A binder at this site on N(4)-acetylcytidine amidohydrolase, from Yersinia pseudotuberculosis serotype IB, faced a surface of mixed chemistry. Nonpolar side chains on helices and loops lay among acidic and basic groups, and covering the former risked depriving the latter of water.

Target sequence: MNREITFFGRFEADILADRKTITIRDSSESDFRSGEVLRVCRNEDGVFFCHIKVKSVTPVTLDGLSERHAEQENMSLDELKKVIKAIYPGLDRFYVIEFTRC

The starting binder was an antibody Fv: VH: QITLKESGPTLVKPTQTLTLTCTVSGFSHTPSLDNWIRQPPGKALEWLGVIAYNGYKEYNAAFMSRLTITKDNSKNQVVLTMNNMDPVDTATYYCARRDRDGGLYTLLYWGQGTLVTVSS VL: DIQMTQSPSSLSASVGDRVTITCKASQDISYYLAWYQQKPGKAPKLLIYDASFRNTGVPDRFSGSGYGTDFTFTISSLQPEDIATYFCQQADDELVTFGQGTKLEIK

Structure prediction before any mutation:
Amino acid sequence: MNREITFFGRFEADILADRKTITIRDSSESDFRSGEVLRVCRNEDGVFFCHIKVKSVTPVTLDGLSERHAEQENMSLDELKKVIKAIYPGLDRFYVIEFTRC
Amino acid sequence: QITLKESGPTLVKPTQTLTLTCTVSGFSHTPSLDNWIRQPPGKALEWLGVIAYNGYKEYNAAFMSRLTITKDNSKNQVVLTMNNMDPVDTATYYCARRDRDGGLYTLLYWGQGTLVTVSS
Amino acid sequence: DIQMTQSPSSLSASVGDRVTITCKASQDISYYLAWYQQKPGKAPKLLIYDASFRNTGVPDRFSGSGYGTDFTFTISSLQPEDIATYFCQQADDELVTFGQGTKLEIK
């Protein structure tokens, strides 16, 4: 059975349209493997909406986030850093999970 | 969905320690960030502090010398402890949970509030 | 700390009127501004986040706008059930601060 990953519903359209191709998580969600297929569910209600295939899982610090990461997240770099700090306060070790919709 | 409920209401004497418990019901898969906010009668809301799923804590500087926030994950409870209560601390106390999606530090889920009265 | 100055402090209007409330931040907070409705004896209810986005279930008559330091909250056609106090909140910094509130009454 495929493992699950959740995204808030507002990201569903961006994921389905390939505008959002990464997610940035803390260490609790860092053990996915390249090639692994995940079930993607909405965080709010648990409703499945697609599968993604993990391409890579790469460690990064907050200052190591780049314009390319921001493009893949479909937001500005300043916005991305603010969001990550708000979700994961006090942390500076994150994991960029790159994926393709499948 | 998620509901929050504060213990109380509470009557406390000056100099005593207040303990309030916020019980979270319903499910959350995401990193939780639980806040305590108070509202003195007829006055603006005051943020007291936050505790995150990972143990991160931050307190309002005006209260940090006498404020402790802790979390019991086995009971889905967030506990506020405030020492040396004074009549000016009389207020309605709320717990609130921040939504991880959008809004940044916006407070989406609120408890009903509990009145804390500090008097002799 | 980011200070939020809200005006007016109170407002009286008729059913069907357009109501406007403003909030000013002491520093640039981008669009990270929320609006809450609080009825007597109740907790605040989130109406608007990120300056202009309605929370789930919030009627279309409620809207918000602004960027930087100056923000506006609007009720396009006041209804009797909109009697409440309305607060803004800056959501840019973790040390959350709130406006003093606007008490809205129906004439």

All structures and binding effects described here were computed, not measured. Numbering is sequential along each chain; binder residues carry VH or VL, and unlabelled residues are the target's. Each trial was compared with the parent, the best design up to that point, and replacements were carried forward only where stated.

## Trial 1: VH positions 98, 99 and 102

VH Arg98→Ser, VH Asp99→Trp and VH Gly102→Trp were combined in CDR-H3. The arginine had lain against Ala86 and hydrogen-bonded to its backbone, while the aspartate grazed Phe8 and the glycine Arg10. The resulting binder was predicted to grip less firmly than the parent. No reliable pose emerged; the lost hydrogen bond or the bulk of two indoles might have been responsible.

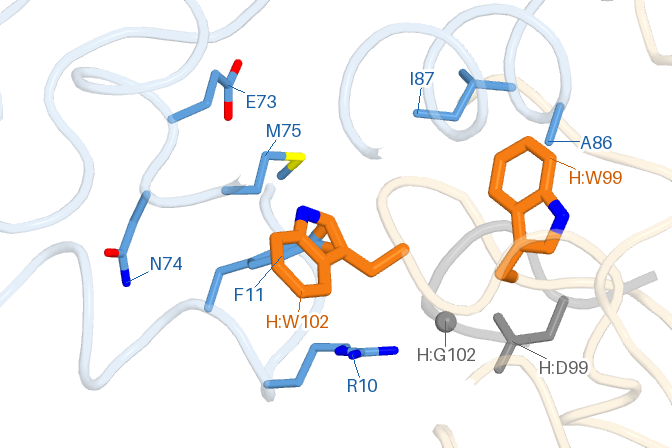
VH Gly102→Trp and VH Asp99→Trp (old side chains gray, new orange), with target residues including Arg10, Phe11, Ala86 and Ile87 in blue. Only one of the repeated predictions is pictured each time, with dashes for its possible hydrogen bonds; some don't hold up in repeat predictions, and the text doesn't count them.

## Trial 2: VL position 32

VL Tyr32→Lys removed a CDR-L1 ring that had rested against Lys82. Modelled binding suffered. The pose shifted, and the new lysine formed a salt bridge with Glu79 but lay near Lys82. Repulsion and lost packing probably outweighed the ion pair.

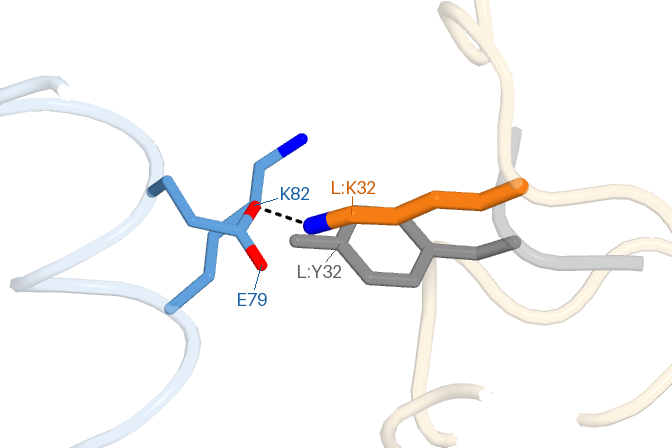
VL Tyr32→Lys with Glu79 and Lys82.

## Trial 3: VH position 104

VH Leu104→Tyr enlarged a CDR-H3 residue seated against the helical residues Lys82, Val83 and Ala86. The computed verdict was detrimental. Tyrosine touched the same partners, but the binder moved and VH Leu33 and VH Asn54 lost contacts with Pro89, suggesting that the ring fitted only at a cost elsewhere.

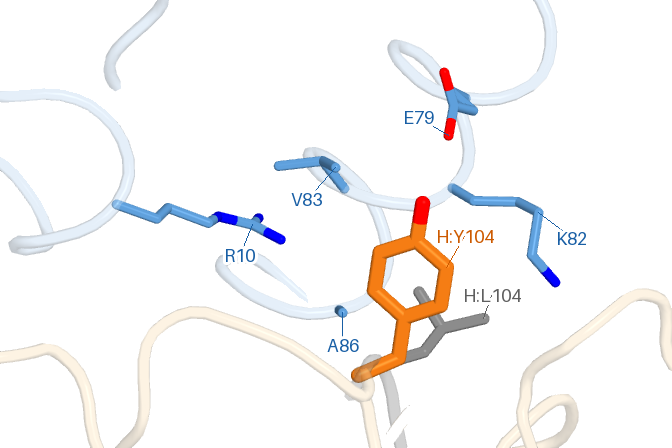
VH Leu104→Tyr with Lys82, Val83 and Ala86.

## Trial 4: VH positions 54, 99 and 105

VH Asn54→His in CDR-H2 accompanied VH Asp99→Asn and VH Tyr105→Phe in CDR-H3. The old residues had, respectively, hydrogen-bonded to the Pro89 backbone, brushed Phe8 and rested on Ala86. Predicted affinity stood slightly above the parent's, and all three were carried forward. Histidine kept the hydrogen bond and added packing against Tyr88, Pro89 and Leu91, while the other two positions kept their contacts. That packing may have helped, but no replacement could be credited alone.

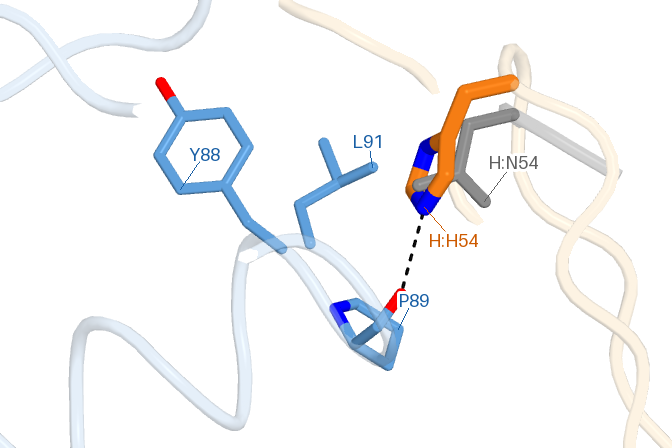
VH Asn54→His with Tyr88, Pro89 and Leu91.

## Trial 5: VH position 31

VH Pro31→Val altered a CDR-H1 contact with Tyr88. Predicted binding was essentially unchanged. Valine, similarly small and nonpolar, kept that contact. Hydrogen bonds gained elsewhere with Asn43 and Ser28 may have balanced those lost with Asp26 and Pro89.

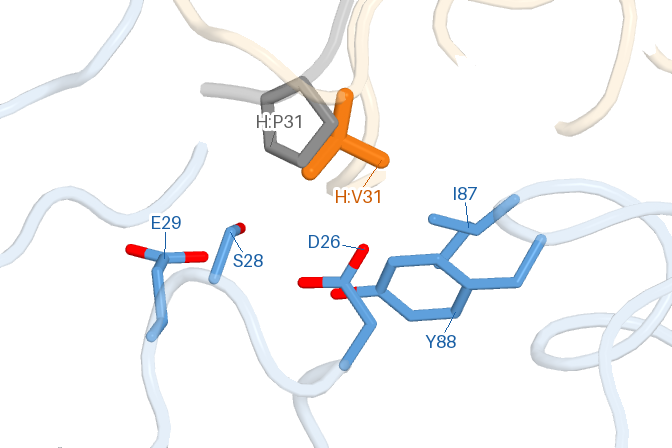
VH Pro31→Val with Asp26, Ser28, Ile87 and Tyr88.

## Trial 6: VH position 103

VH Gly103→Ser added a side chain where CDR-H3 had made no lasting contact. The variant was expected to grip about as firmly as the parent. Serine hydrogen-bonded to Arg10, perhaps only repaying the cost of displacing water.

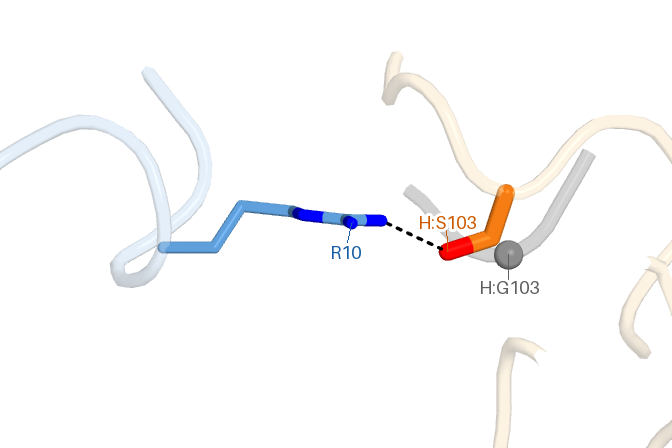
VH Gly103→Ser with Arg10.

## Trial 7: VH position 99

VH Asn99→Trp enlarged a residue that had only skimmed Phe8. Binding suffered in the prediction. The indole scarcely reached Phe8 and Asn43, and VH Leu33 lost contact with Ile87. Its bulk may have disturbed the loop while burying little target surface.

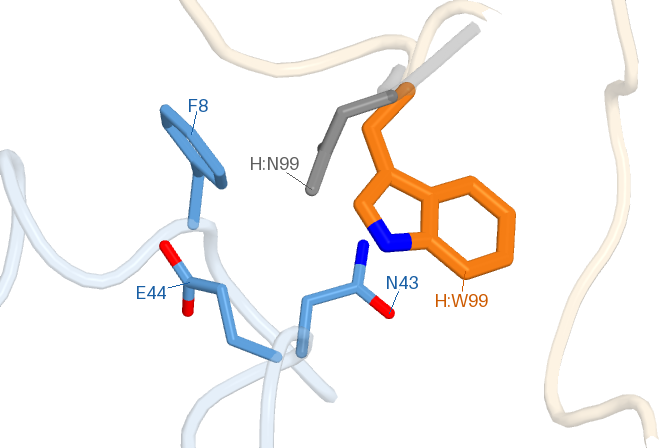
VH Asn99→Trp with Phe8, Asn43 and Glu44.

## Trial 8: VH positions 30 and 54, VL position 50

VH Thr30→Asn, VH His54→Met and VL Asp50→Tyr came together. Threonine had grazed Thr6 and Asn43, histidine had engaged Tyr88, Pro89 and Leu91, and aspartate had lacked a steady partner. The set was computed to be inconsequential. Asparagine hydrogen-bonded to Asn43 and tyrosine to Arg10 and Glu79, but methionine retained only Leu91, so gains and losses may have cancelled.

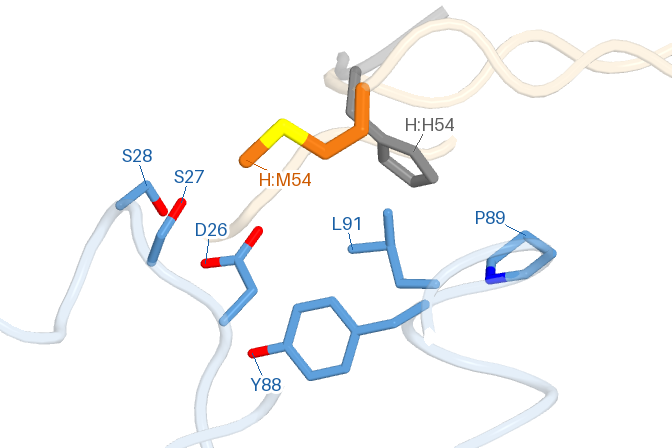
VH His54→Met with Tyr88, Pro89 and Leu91.

## Trial 9: VH positions 54, 58 and 99

VH His54→Asn and VH Asn99→Asp restored starting residues beside Pro89 and Phe8, while VH Glu58→Ala removed a CDR-H2 charge with no stable target contact. Predicted affinity fell far below the parent's, and no dependable pose was obtained. Because the reversions undid only part of a slightly favorable set, a supporting role for VH Glu58 was plausible, though never tested alone.

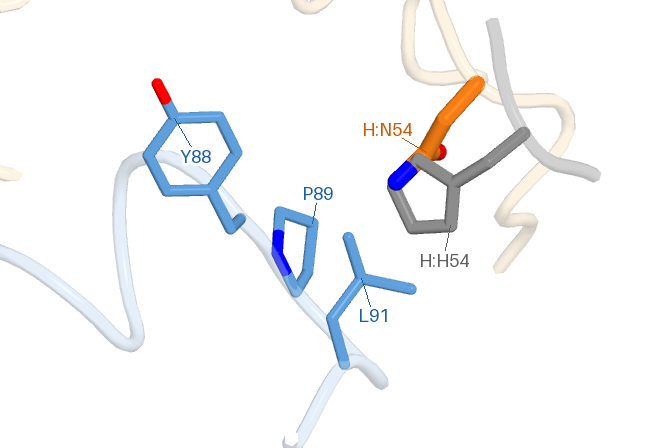
VH His54→Asn with Tyr88, Pro89 and Leu91.

## Trial 10: VH position 102

VH Gly102→Tyr placed a ring where the parent had no persistent contact. Modelled binding was impaired. Tyrosine lay against Phe8 and Glu44, but VH His54 lost its packing with Pro89 and VH Leu104 with Ala86. The loop may have depended on glycine's small size or flexibility.

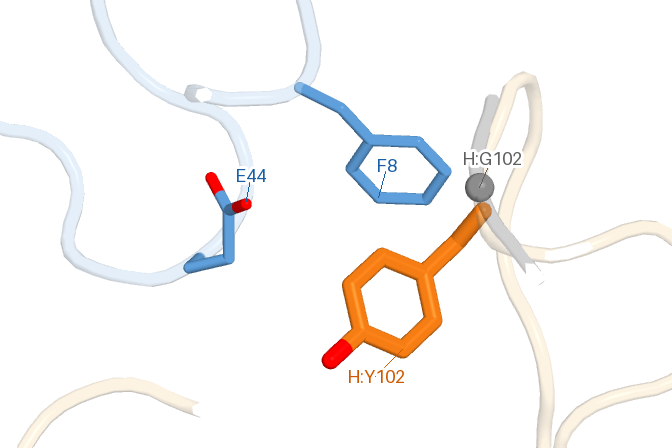
VH Gly102→Tyr with Phe8 and Glu44.

## Trial 11: VH position 101

VH Asp101→Trp replaced a CDR-H3 acid lying against Phe8 and Phe11. It yielded a binder predicted to hold about as firmly as the parent. The indole reached Phe11, Val83, Ile84 and Ile87, and the contacts did not explain why this nonpolar packing brought no gain.

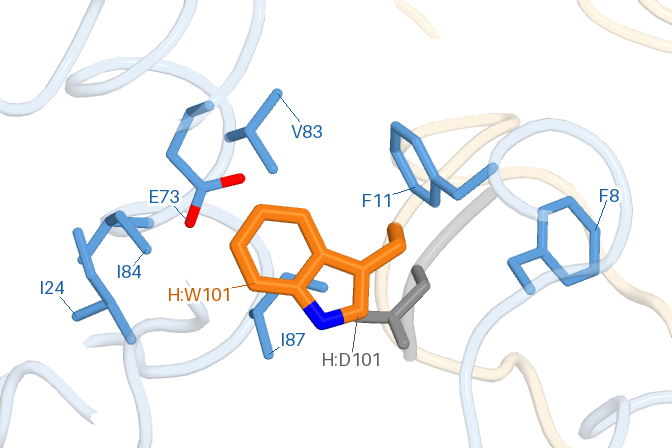
VH Asp101→Trp with Phe8, Phe11, Val83, Ile84 and Ile87.

## Trial 12: VL position 94

VL Glu94→Met exchanged a CDR-L3 acid that had no regular target partner. Predicted binding improved, and the variant became the parent. Methionine settled against Pro89, and VH Tyr56 gained contact with Gly90. A flexible nonpolar chain probably suited the proline ring better than a carboxylate did.

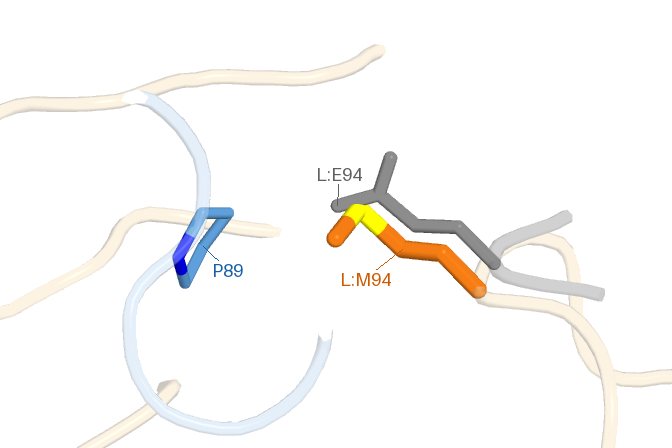
VL Glu94→Met with Pro89.

## Trial 13: VH position 105

VH Phe105→Tyr returned a hydroxyl to the ring on Ala86. The computed verdict was neutral. The pose shifted and VH Arg98 lost its hydrogen bond to Ala86, but tyrosine still covered that residue, suggesting that either ring could serve.

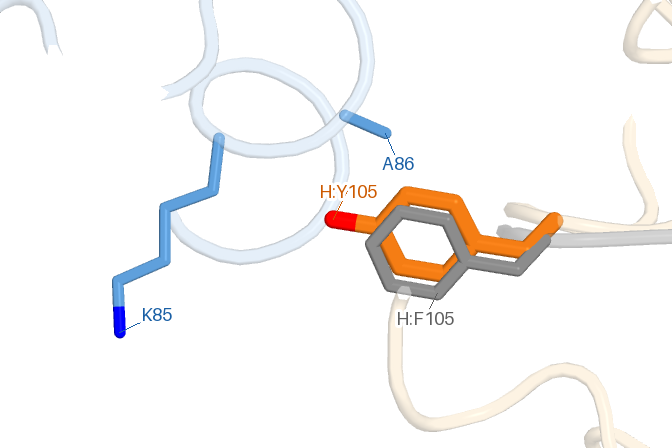
VH Phe105→Tyr with Lys85 and Ala86, the old binder superimposed on the new pose.

## Trial 14: VL position 53

VL Phe53→Lys removed a CDR-L2 ring that had leaned on Arg10. Predicted affinity stood slightly above the parent's, and the replacement was kept. Lysine found no steady partner, and VH Asp101 came near the like-charged Glu44, so the contacts did not account for the gain.

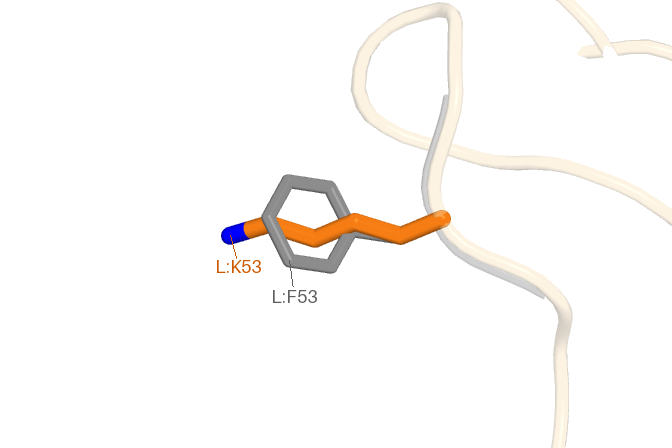
VL Phe53→Lys, the old binder superimposed on the new pose, with no target residue near enough to draw.

## Trial 15: VH position 31

VH Pro31→Val was repeated in a parent whose proline touched Ile87. Computed binding was little changed. Valine only brushed Ile87 and Tyr88; new hydrogen bonds from VH Gln1 and VH His29 to the target backbone possibly compensated.

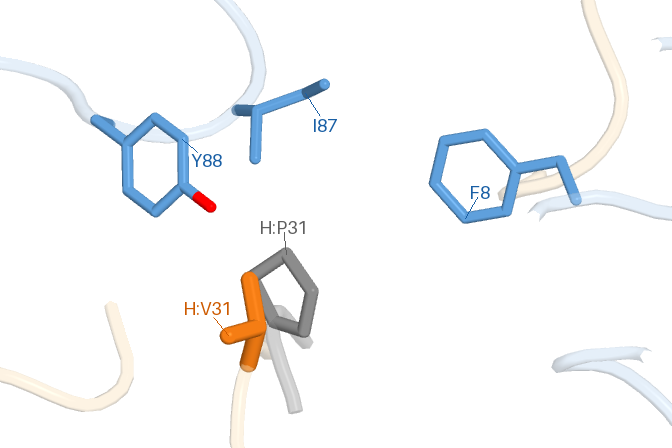
VH Pro31→Val with Phe8, Ile87 and Tyr88.

## Trial 16: VH positions 54 and 105, VL position 53

VH His54→Asn, VH Phe105→Tyr and VL Lys53→Tyr were combined. Histidine had covered Tyr88, Pro89 and Leu91, phenylalanine had met Ala86, and lysine had lacked a partner. The modelled grip was about as firm as the parent's. Asparagine kept the Pro89 backbone bond, VH Tyr105 stayed on Ala86, and VL Tyr53 made no lasting contact. The preserved interactions apparently sufficed.

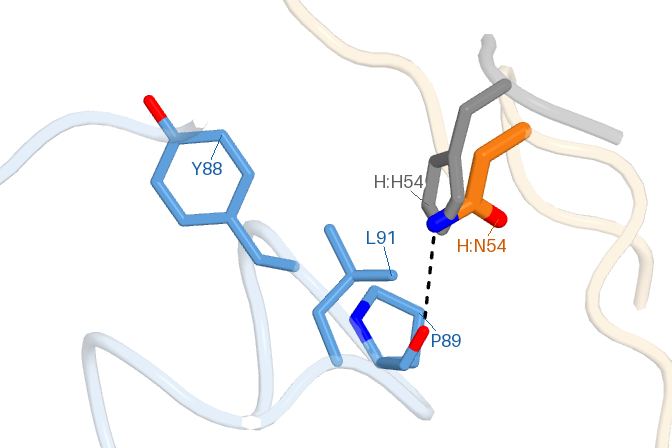
VH His54→Asn with Tyr88, Pro89 and Leu91.

## Trial 17: VH position 30

VH Thr30→Tyr enlarged a CDR-H1 residue in glancing contact with Asn43. The predicted effect was inconsequential. Tyrosine met Phe8 as VH Arg100 left it, probably trading one contact for another.

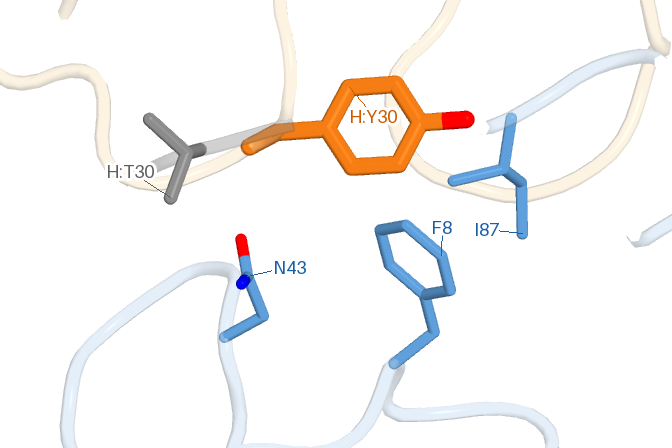
VH Thr30→Tyr with Phe8, Asn43 and Ile87.

## Trial 18: VH position 54

VH His54→Tyr changed the ring facing Tyr88, Pro89 and Leu91. Computed affinity stood roughly level with the parent's. Tyrosine gave up packing with Pro89 but bonded to its backbone and touched the other two residues, seemingly an adequate substitute.

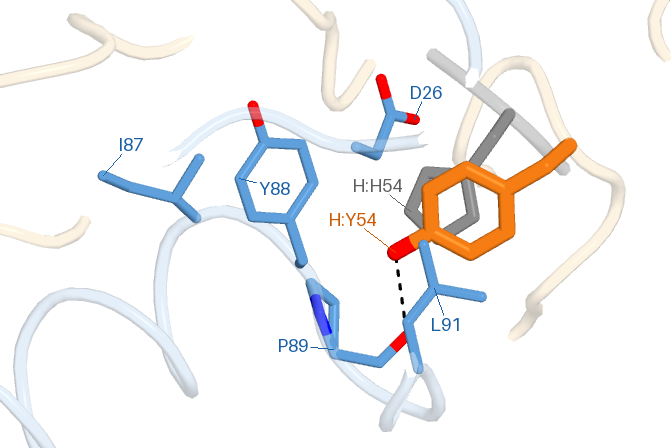
VH His54→Tyr with Tyr88, Pro89 and Leu91.

## Trial 19: VH position 54

VH His54→Asn, now alone, removed the ring from Tyr88, Pro89 and Leu91. Predicted binding was about unchanged. Asparagine retained only the Pro89 backbone bond, implying that histidine's extra packing counted for little in this parent.

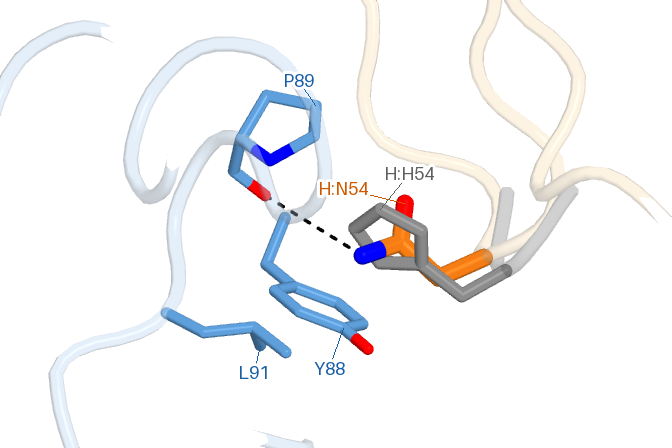
VH His54→Asn with Tyr88, Pro89 and Leu91.

## The final design

The best design came from trial 14 and carried VH Asn54→His, VH Asp99→Asn, VH Tyr105→Phe, VL Glu94→Met and VL Phe53→Lys. It was predicted to bind far better than the start, with moderate confidence in the modelled interface.

Final sequence: VH: QITLKESGPTLVKPTQTLTLTCTVSGFSHTPSLDNWIRQPPGKALEWLGVIAYHGYKEYNAAFMSRLTITKDNSKNQVVLTMNNMDPVDTATYYCARRNRDGGLFTLLYWGQGTLVTVSS VL: DIQMTQSPSSLSASVGDRVTITCKASQDISYYLAWYQQKPGKAPKLLIYDASKRNTGVPDRFSGSGYGTDFTFTISSLQPEDIATYFCQQADDMLVTFGQGTKLEIK

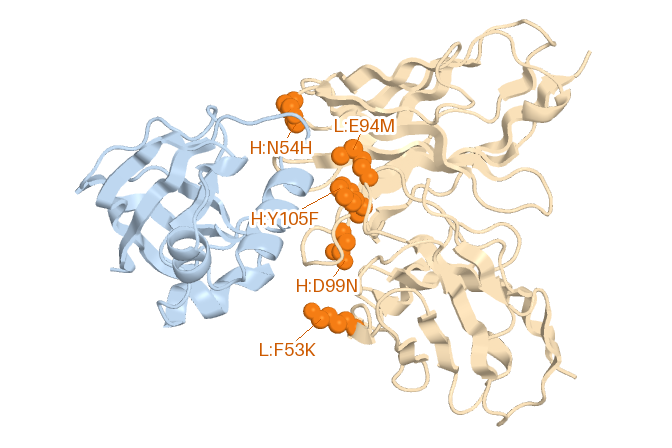
The final complex, with the target pale blue, the binder pale orange and side chains that differ from the start as orange spheres.

The predictions favored nonpolar cover for the loop around Pro89. VL Met94 gave the clearest single gain, while VH Tyr56 also lay on Pro89 and VH Tyr53 met Tyr88 and hydrogen-bonded to Asp26. VH position 54 accepted histidine, asparagine or tyrosine, each able to bond to the Pro89 backbone. Along the adjoining helix, the favored design placed leucine at VH 104, phenylalanine or tyrosine at VH 105, and VH Arg98 at the Ala86 backbone, and it met Lys82 with the ring of VL Tyr32 and the acid of VL Asp92.

The predictions disfavored a positive charge beside Lys82 and bulky aromatics at VH 99, 102 and 104, and less certainly the removal of VH Arg98 or VH Glu58. Added contacts around Phe8, Arg10 and Asn43 brought no clear predicted benefit.